Engineer: The target is an Hpt domain-containing protein from Fundidesulfovibrio: MGMTDAREDLAEAIREHFISALGLGESAARSLVGTSRVALRRSMTALGEAMNQGDRASTAFWAHNVKGNLLNTGLMELAGLALAIERAAEDASARLPMDTLDRLARELSRFLA

The starting nanobody, numbered sequentially along its chain, is: QVQLQESGGGLVQPGGSLRLSCAASGSTSGILVMGWYRQDPGKGRELVALIFSNGIIHYAGSVKGRFTISRDNAKNTVYLEMSSLKPEDTAVYYCNALVLINFKSEEDFWGQGTQVTVSS

The predicted pose of the binder on its target:
Amino acid sequence: MGMTDAREDLAEAIREHFISALGLGESAARSLVGTSRVALRRSMTALGEAMNQGDRASTAFWAHNVKGNLLNTGLMELAGLALAIERAAEDASARLPMDTLDRLARELSRFLA
Amino acid sequence: QVQLQESGGGLVQPGGSLRLSCAASGSTSGILVMGWYRQDPGKGRELVALIFSNGIIHYAGSVKGRFTISRDNAKNTVYLEMSSLKPEDTAVYYCNALVLINFKSEEDFWGQGTQVTVSS
Repeated sequence: MGMTDAREDLAEAIREHFISALGLGESAARSLVGTSRVALRRSMTALGEAMNQGDRASTAFWAHNVKGNLLNTGLMELAGLALAIERAAEDASARLPMDTLDRLARELSRFLA
Repeated sequence: QVQLQESGGGLVQPGGSLRLSCAASGSTSGILVMGWYRQDPGKGRELVALIFSNGIIHYAGSVKGRFTISRDNAKNTVYLEMSSLKPEDTAVYYCNALVLINFKSEEDFWGQGTQVTVSS
């Protein structure tokens, strides 16, 4: 198979996850992708705002929320980035990992547009 | 490592109501979504309702408006309130949990099923 671009449509991957793992029909899976997009857009916006302000408690809260939303959609590698942010926010000696946030935002940019 | 125990099935007349319960025990912290599926003899399992860890809920079209899924986090228990029951709702109802294992994979866990029979 010619390898598709690594930026392959996340919406399609999430829809296929809902169908294969949860048994949704095509129409229901498309609807749930939309619901997931809205939830993730909100939590990613809040996470970015918290990190830009250096607010560690809000960062941990919203990173936890982003992680959960990504796990629910089957995007485990991206959920790992959110977990790293959450752990850093909970460790007072760690810097908030702005590079990890930037990578997470880049990977999600097309899905959340 | 997750055990699911269903209860609440039975025989009911058309138009009646039942409440199914599914209590989860074991390593429940990794549960991503719980739900109910049902199966007639000779058919595959069909999705009835899902409740995700973030509170998102989904119903199959055939039950929307008649069934309500809910969760009691203190008891690790999911409920299916079934009302306006019809003969076509007759099936074995199975509880399912999709569980994250070591942040690496997802596994399904199933209960043993509870019979719901809607008959006059």

Analyst: All structures and binding effects here come from computation, not measurement.

Engineer: What does N54D+D108N do to the starting nanobody?

Analyst: It comes out ahead in the prediction and becomes the incumbent. In CDR2, D54 keeps the hydrogen bonds that N54 makes to target N69 and N72, adding a negative charge. In CDR3, position 108 loses its charge and still only grazes target A21. Binder L98 also gains contact with target L22. Neither mutation can be credited alone.

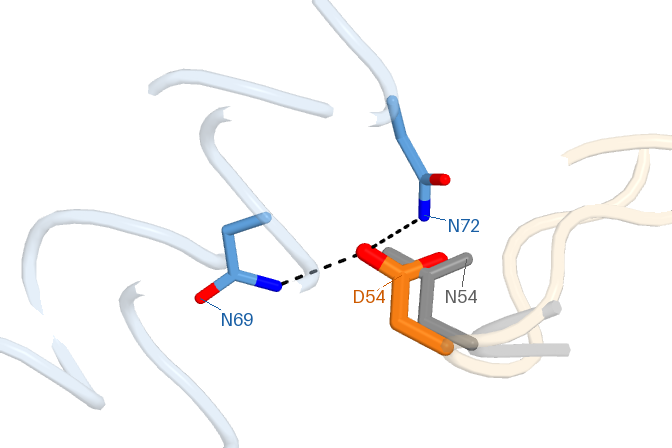
N54D beside target N69 and N72, with the old side chain gray, the new one orange and target residues blue. In every panel, a dashed line is a polar contact in that particular model; the discussion ignores those that don't recur across predictions.

Engineer: What about V33I in CDR1?

Analyst: This is predicted to boost binding, so it joins the incumbent. Both side chains rest against target L22, while binder L98 loses that contact. Isoleucine keeps valine's branching near the backbone and adds a carbon, which may fill the space beside that leucine better.

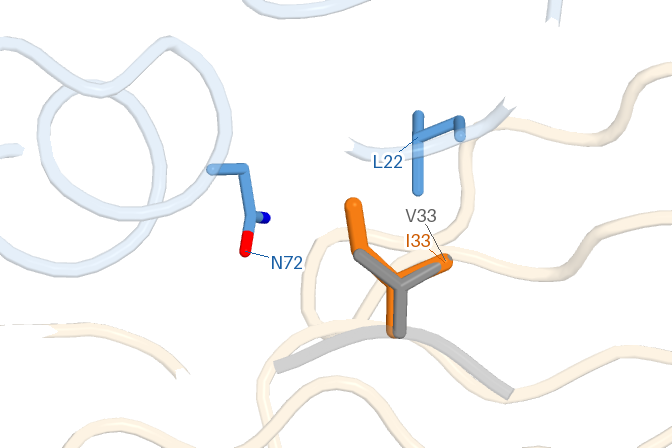
V33I with target L22 and N72.

Engineer: And S53E+H58K, both in CDR2?

Analyst: The pair comes out behind in the prediction. Binder S53 hydrogen-bonds to target N72, which E53 only brushes. Binder H58 lies against target L24 and L32, whereas K58 meets A28 instead. Long, charged side chains may suit these spots poorly, though either mutation could be responsible.

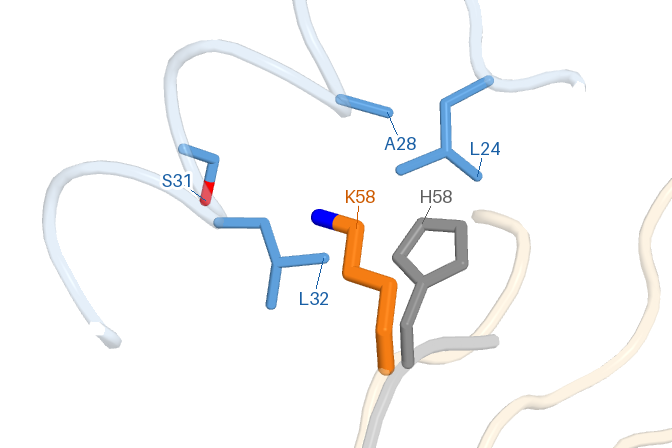
H58K with target L24, A28, S31 and L32.

Engineer: Does E107R in CDR3 change anything?

Analyst: Predicted binding stays about level, and the incumbent stands. Neither side chain holds a steady contact with the target, which probably explains why reversing the charge matters so little. Binder H58 loses contact with target L32 at no evident cost.

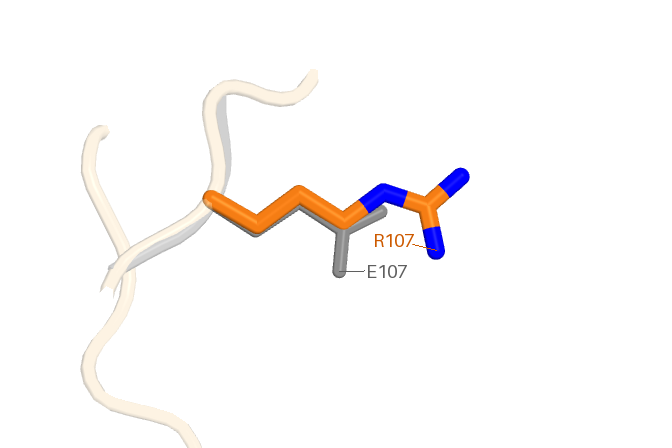
E107R, with no target residue close enough to draw.

Engineer: How does I33L+K104R fare?

Analyst: It is predicted to diminish binding sharply. Binder L33 still meets target L22, and in CDR3, R104 gives up K104's faint touch on target M76. Elsewhere, binder S53 loses its hydrogen bond to target N72, and binder F103 lets go of target L83. These indirect losses may matter, but this design cannot show which mutation causes them.

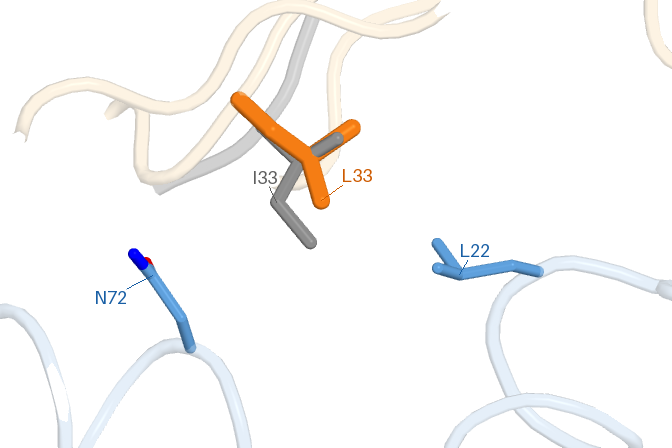
I33L with target L22 and N72.

Engineer: What happens with D54K+F103S?

Analyst: The prediction puts it far behind. Binder K54 trades the hydrogen bond to target N69 for one to H64, and lies against G68 and N69. In CDR3, F103 covers target L71, A79, G80 and L83, while the small, polar S103 merely grazes M76. Uncovering that hydrophobic patch is a plausible cost, although the charge reversal may contribute.

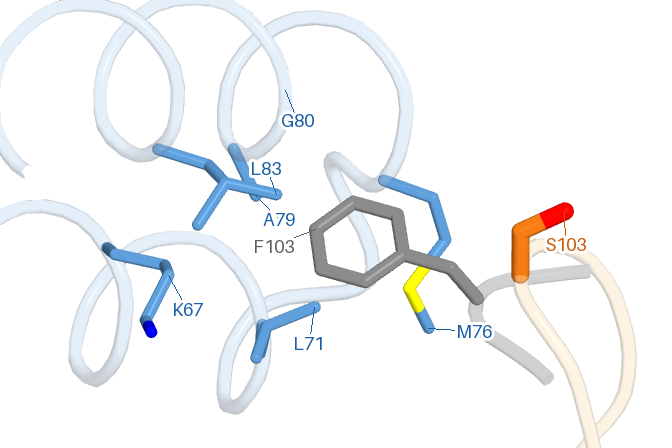
F103S with target K67, L71, M76, A79, G80 and L83.

Engineer: What about F52M+S53N in CDR2?

Analyst: It roughly ties in the prediction and is not adopted. Like F52, binder M52 contacts target F18 and N72, but it reaches target L32 in place of L22. Binder N53 preserves the hydrogen bond to target N72, while binder H58 leaves target L32. The pair seems tolerated because it retains a hydrophobic side chain beside a compact polar one.

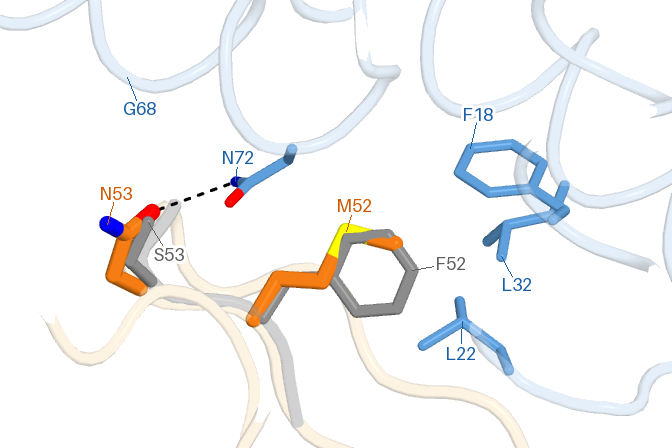
F52M+S53N with target F18, L22, L32, G68 and N72.

Engineer: And L32E+E106H on the nanobody?

Analyst: That design comes out far behind in the prediction. In CDR1, E32 still meets target L71, but puts a charge against a hydrophobic side chain. In CDR3, E106 hydrogen-bonds to target H17 and touches M76, whereas H106 only rests on H17. Burying the new carboxylate could be costly, but the two effects are entangled.

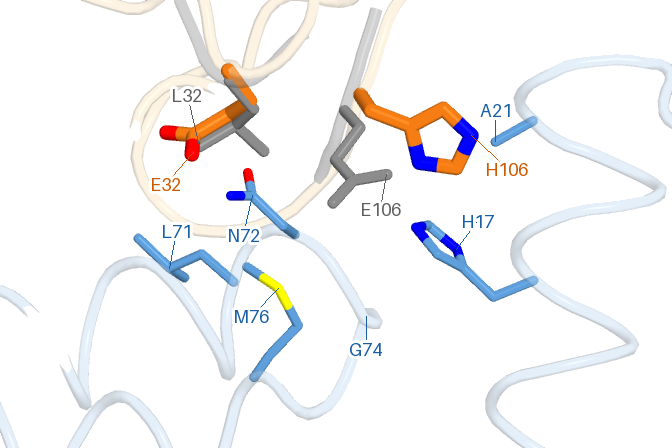
L32E+E106H with target H17, A21, L71, N72, G74 and M76.

Engineer: What does binder L32F do alone?

Analyst: Predicted binding is greatly diminished. The ring contacts target L71, as leucine does, and binder F103 gains target K67. However, binder E106 loses its hydrogen bond to target H17, and binder H58 loses target L32. The larger ring may shift the fit, suggesting that hydrophobicity alone is not enough here.

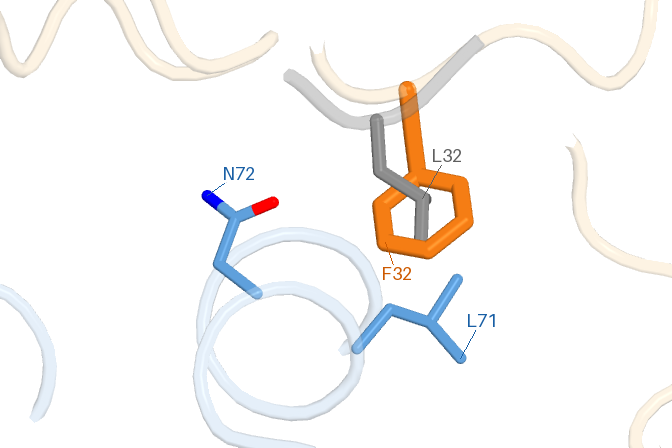
Binder L32F with target L71 and N72.

Engineer: How about E106V?

Analyst: It is predicted to boost binding and enters the incumbent. Valine gives up glutamate's hydrogen bond to target H17 and its contact with M76, and sits against H17 instead. Framework Y37 gains packing with target L22, while binder H58 loses target L32. A small nonpolar group may be easier to bury here than a charge, even a hydrogen-bonded one.

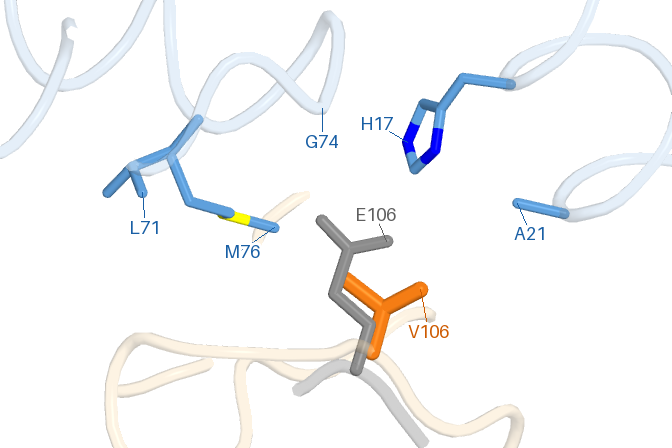
E106V with target H17, A21, L71, G74 and M76.

Engineer: What does L98F in CDR3 do?

Analyst: It falls far behind the new incumbent in the prediction. Binder L98 contacts target A21, and F98 adds L22, while binder H58 gains target L24. Yet binder N108 loses a hydrogen bond that it now makes to the backbone of target A21. The ring may crowd that spot, costing more than the added packing returns.

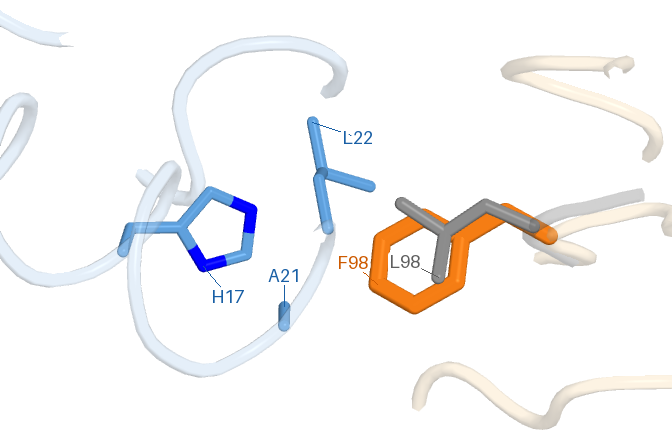
L98F with target H17, A21 and L22.

Engineer: And I33L by itself?

Analyst: It is predicted to diminish binding greatly. Leucine still touches target L22, but binder S53 again loses its hydrogen bond to target N72. So this mutation can do the damage without K104R. The two side chains are isomers, which points to the position of the branch as what matters.

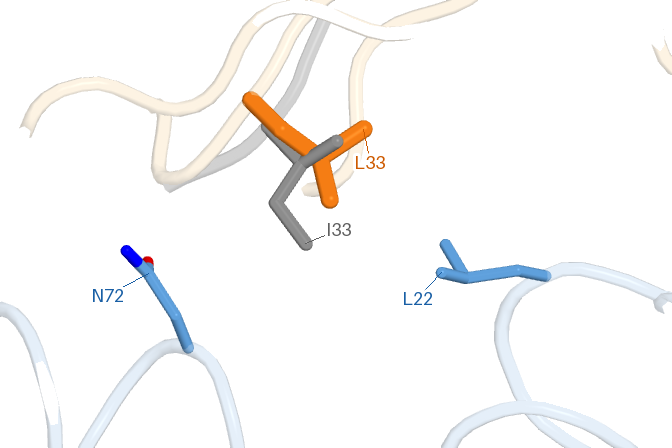
I33L with target L22 and N72.

Engineer: What about the same exchange in CDR2, I56L?

Analyst: In the prediction it comes out behind. Both side chains lie against target T35, and the contacts do not explain the difference.

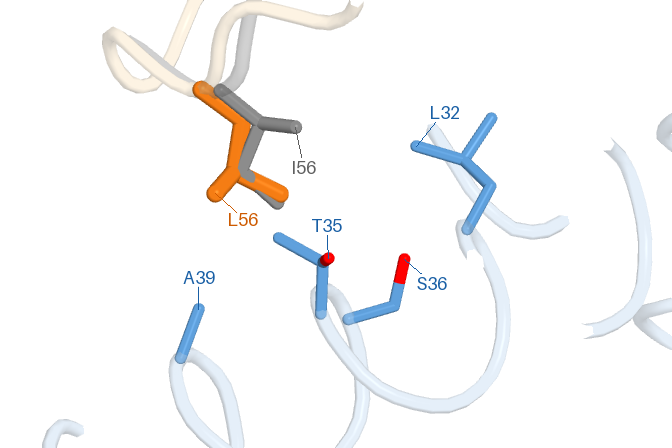
I56L with target L32, T35, S36 and A39.

Engineer: How does I33V+F103H compare?

Analyst: The pair is predicted to diminish binding. Binder V33 keeps target L22, which binder L98 regains. The more polar H103 makes no lasting contact, leaving the patch at target L71, A79, G80 and L83. That loss may count, but returning to valine also undoes an earlier gain, so the cost cannot be divided.

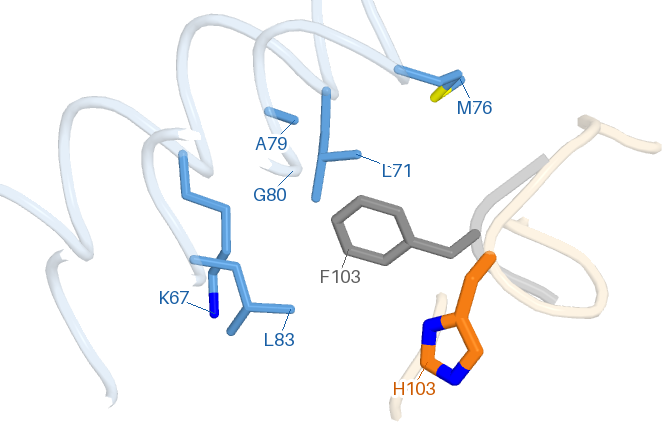
F103H with target K67, L71, M76, A79, G80 and L83.

Engineer: And binder L32M?

Analyst: It lands far behind in the prediction. Methionine still meets target L71. Binder Y37 loses its packing with target L22, while binder H58 regains target L32. These shifts hardly explain so large a drop, though leucine's compact, branched shape may fit better than a flexible chain.

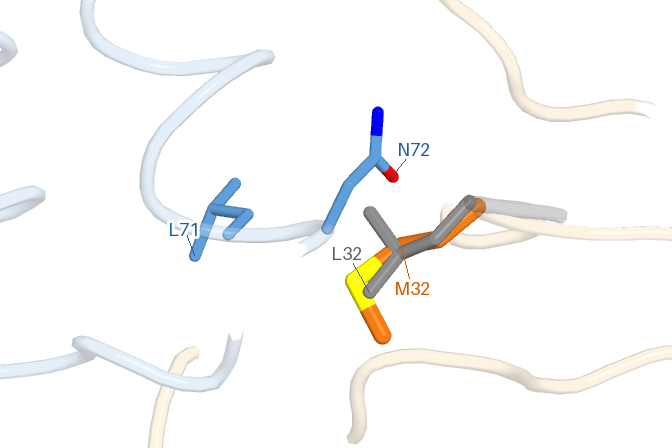
Binder L32M with target L71 and N72.

Engineer: What does F103M do?

Analyst: Predicted binding is essentially unchanged, so the incumbent keeps F103. Methionine holds on to target L71 and A79, though not G80 or L83. This suggests that a sizeable hydrophobic side chain suffices here, without an aromatic ring.

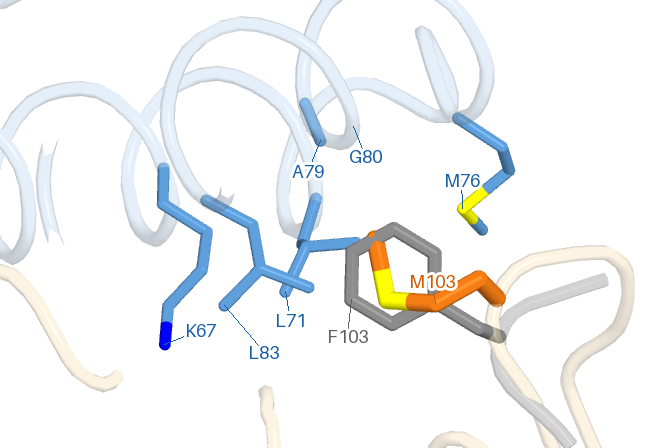
F103M with target K67, L71, M76, A79, G80 and L83.

Engineer: What about binder L32F now that V106 is in place?

Analyst: Again it comes out far behind in the prediction. F32 keeps leucine's contact with target L71 and also presses on N72, while binder S53 loses its hydrogen bond to that asparagine. The ring may intrude on this polar contact. Its poor showing with either residue at 106 points to a shape mismatch.

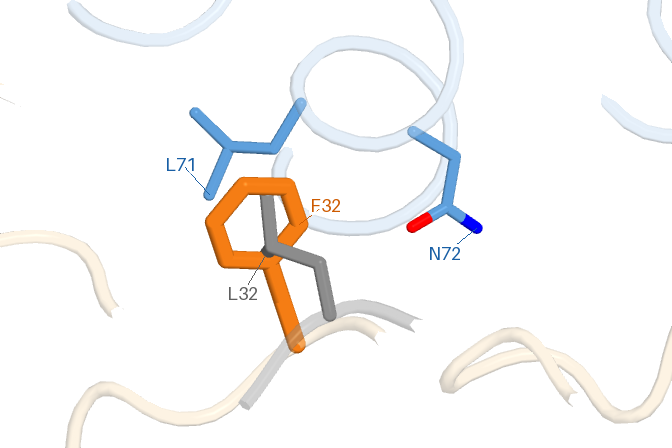
Binder L32F with target L71 and N72.

Engineer: Which design is best overall?

Analyst: The incumbent, V33I+N54D+E106V+D108N, comes out far ahead of the start in the prediction, with a confidently modelled interface. Its sequence is: QVQLQESGGGLVQPGGSLRLSCAASGSTSGILIMGWYRQDPGKGRELVALIFSDGIIHYAGSVKGRFTISRDNAKNTVYLEMSSLKPEDTAVYYCNALVLINFKSVENFWGQGTQVTVSS

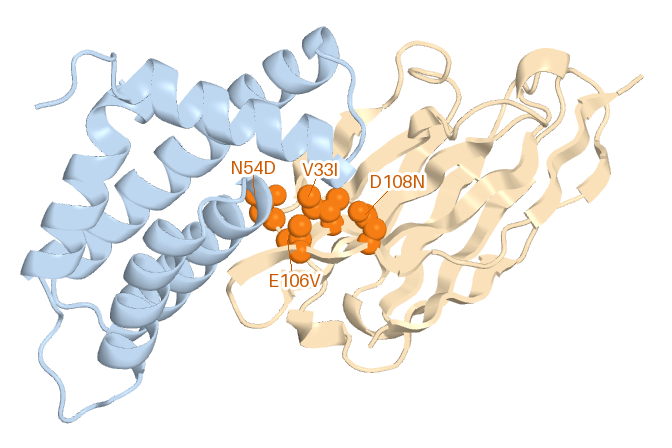
The final complex, with the target pale blue, the binder pale orange and the side chains that differ from the start as orange spheres.

Engineer: What does this target want from a binder?

Analyst: The predictions favor closely fitted hydrophobic side chains on a largely helical surface. Binder I33, Y37 and L50 gather around target L22, and F52 meets target F18, L32 and N72. Binder L32, L100 and F103 cover target L71, with F103 extending to A79, G80 and L83. Methionine is tolerated at 103, and at 52 alongside S53N. Shape matters most at binder 32, 33 and 98, which prefer leucine, isoleucine and leucine respectively. Isoleucine is also favored at 56 against target T35, and valine at 106 against target H17.

Hydrogen bonds complete the modelled interface: binder S53 to target N72, D54 to target N69, and Y37 and N108 to the backbones of target L22 and A21.

The predictions argue against phenylalanine or methionine at binder 32, leucine at 33 or 56, and phenylalanine at 98. On evidence from paired mutations only, they also discourage a charge at 32, polar residues at 103, and long charged side chains at 53, 54 and 58.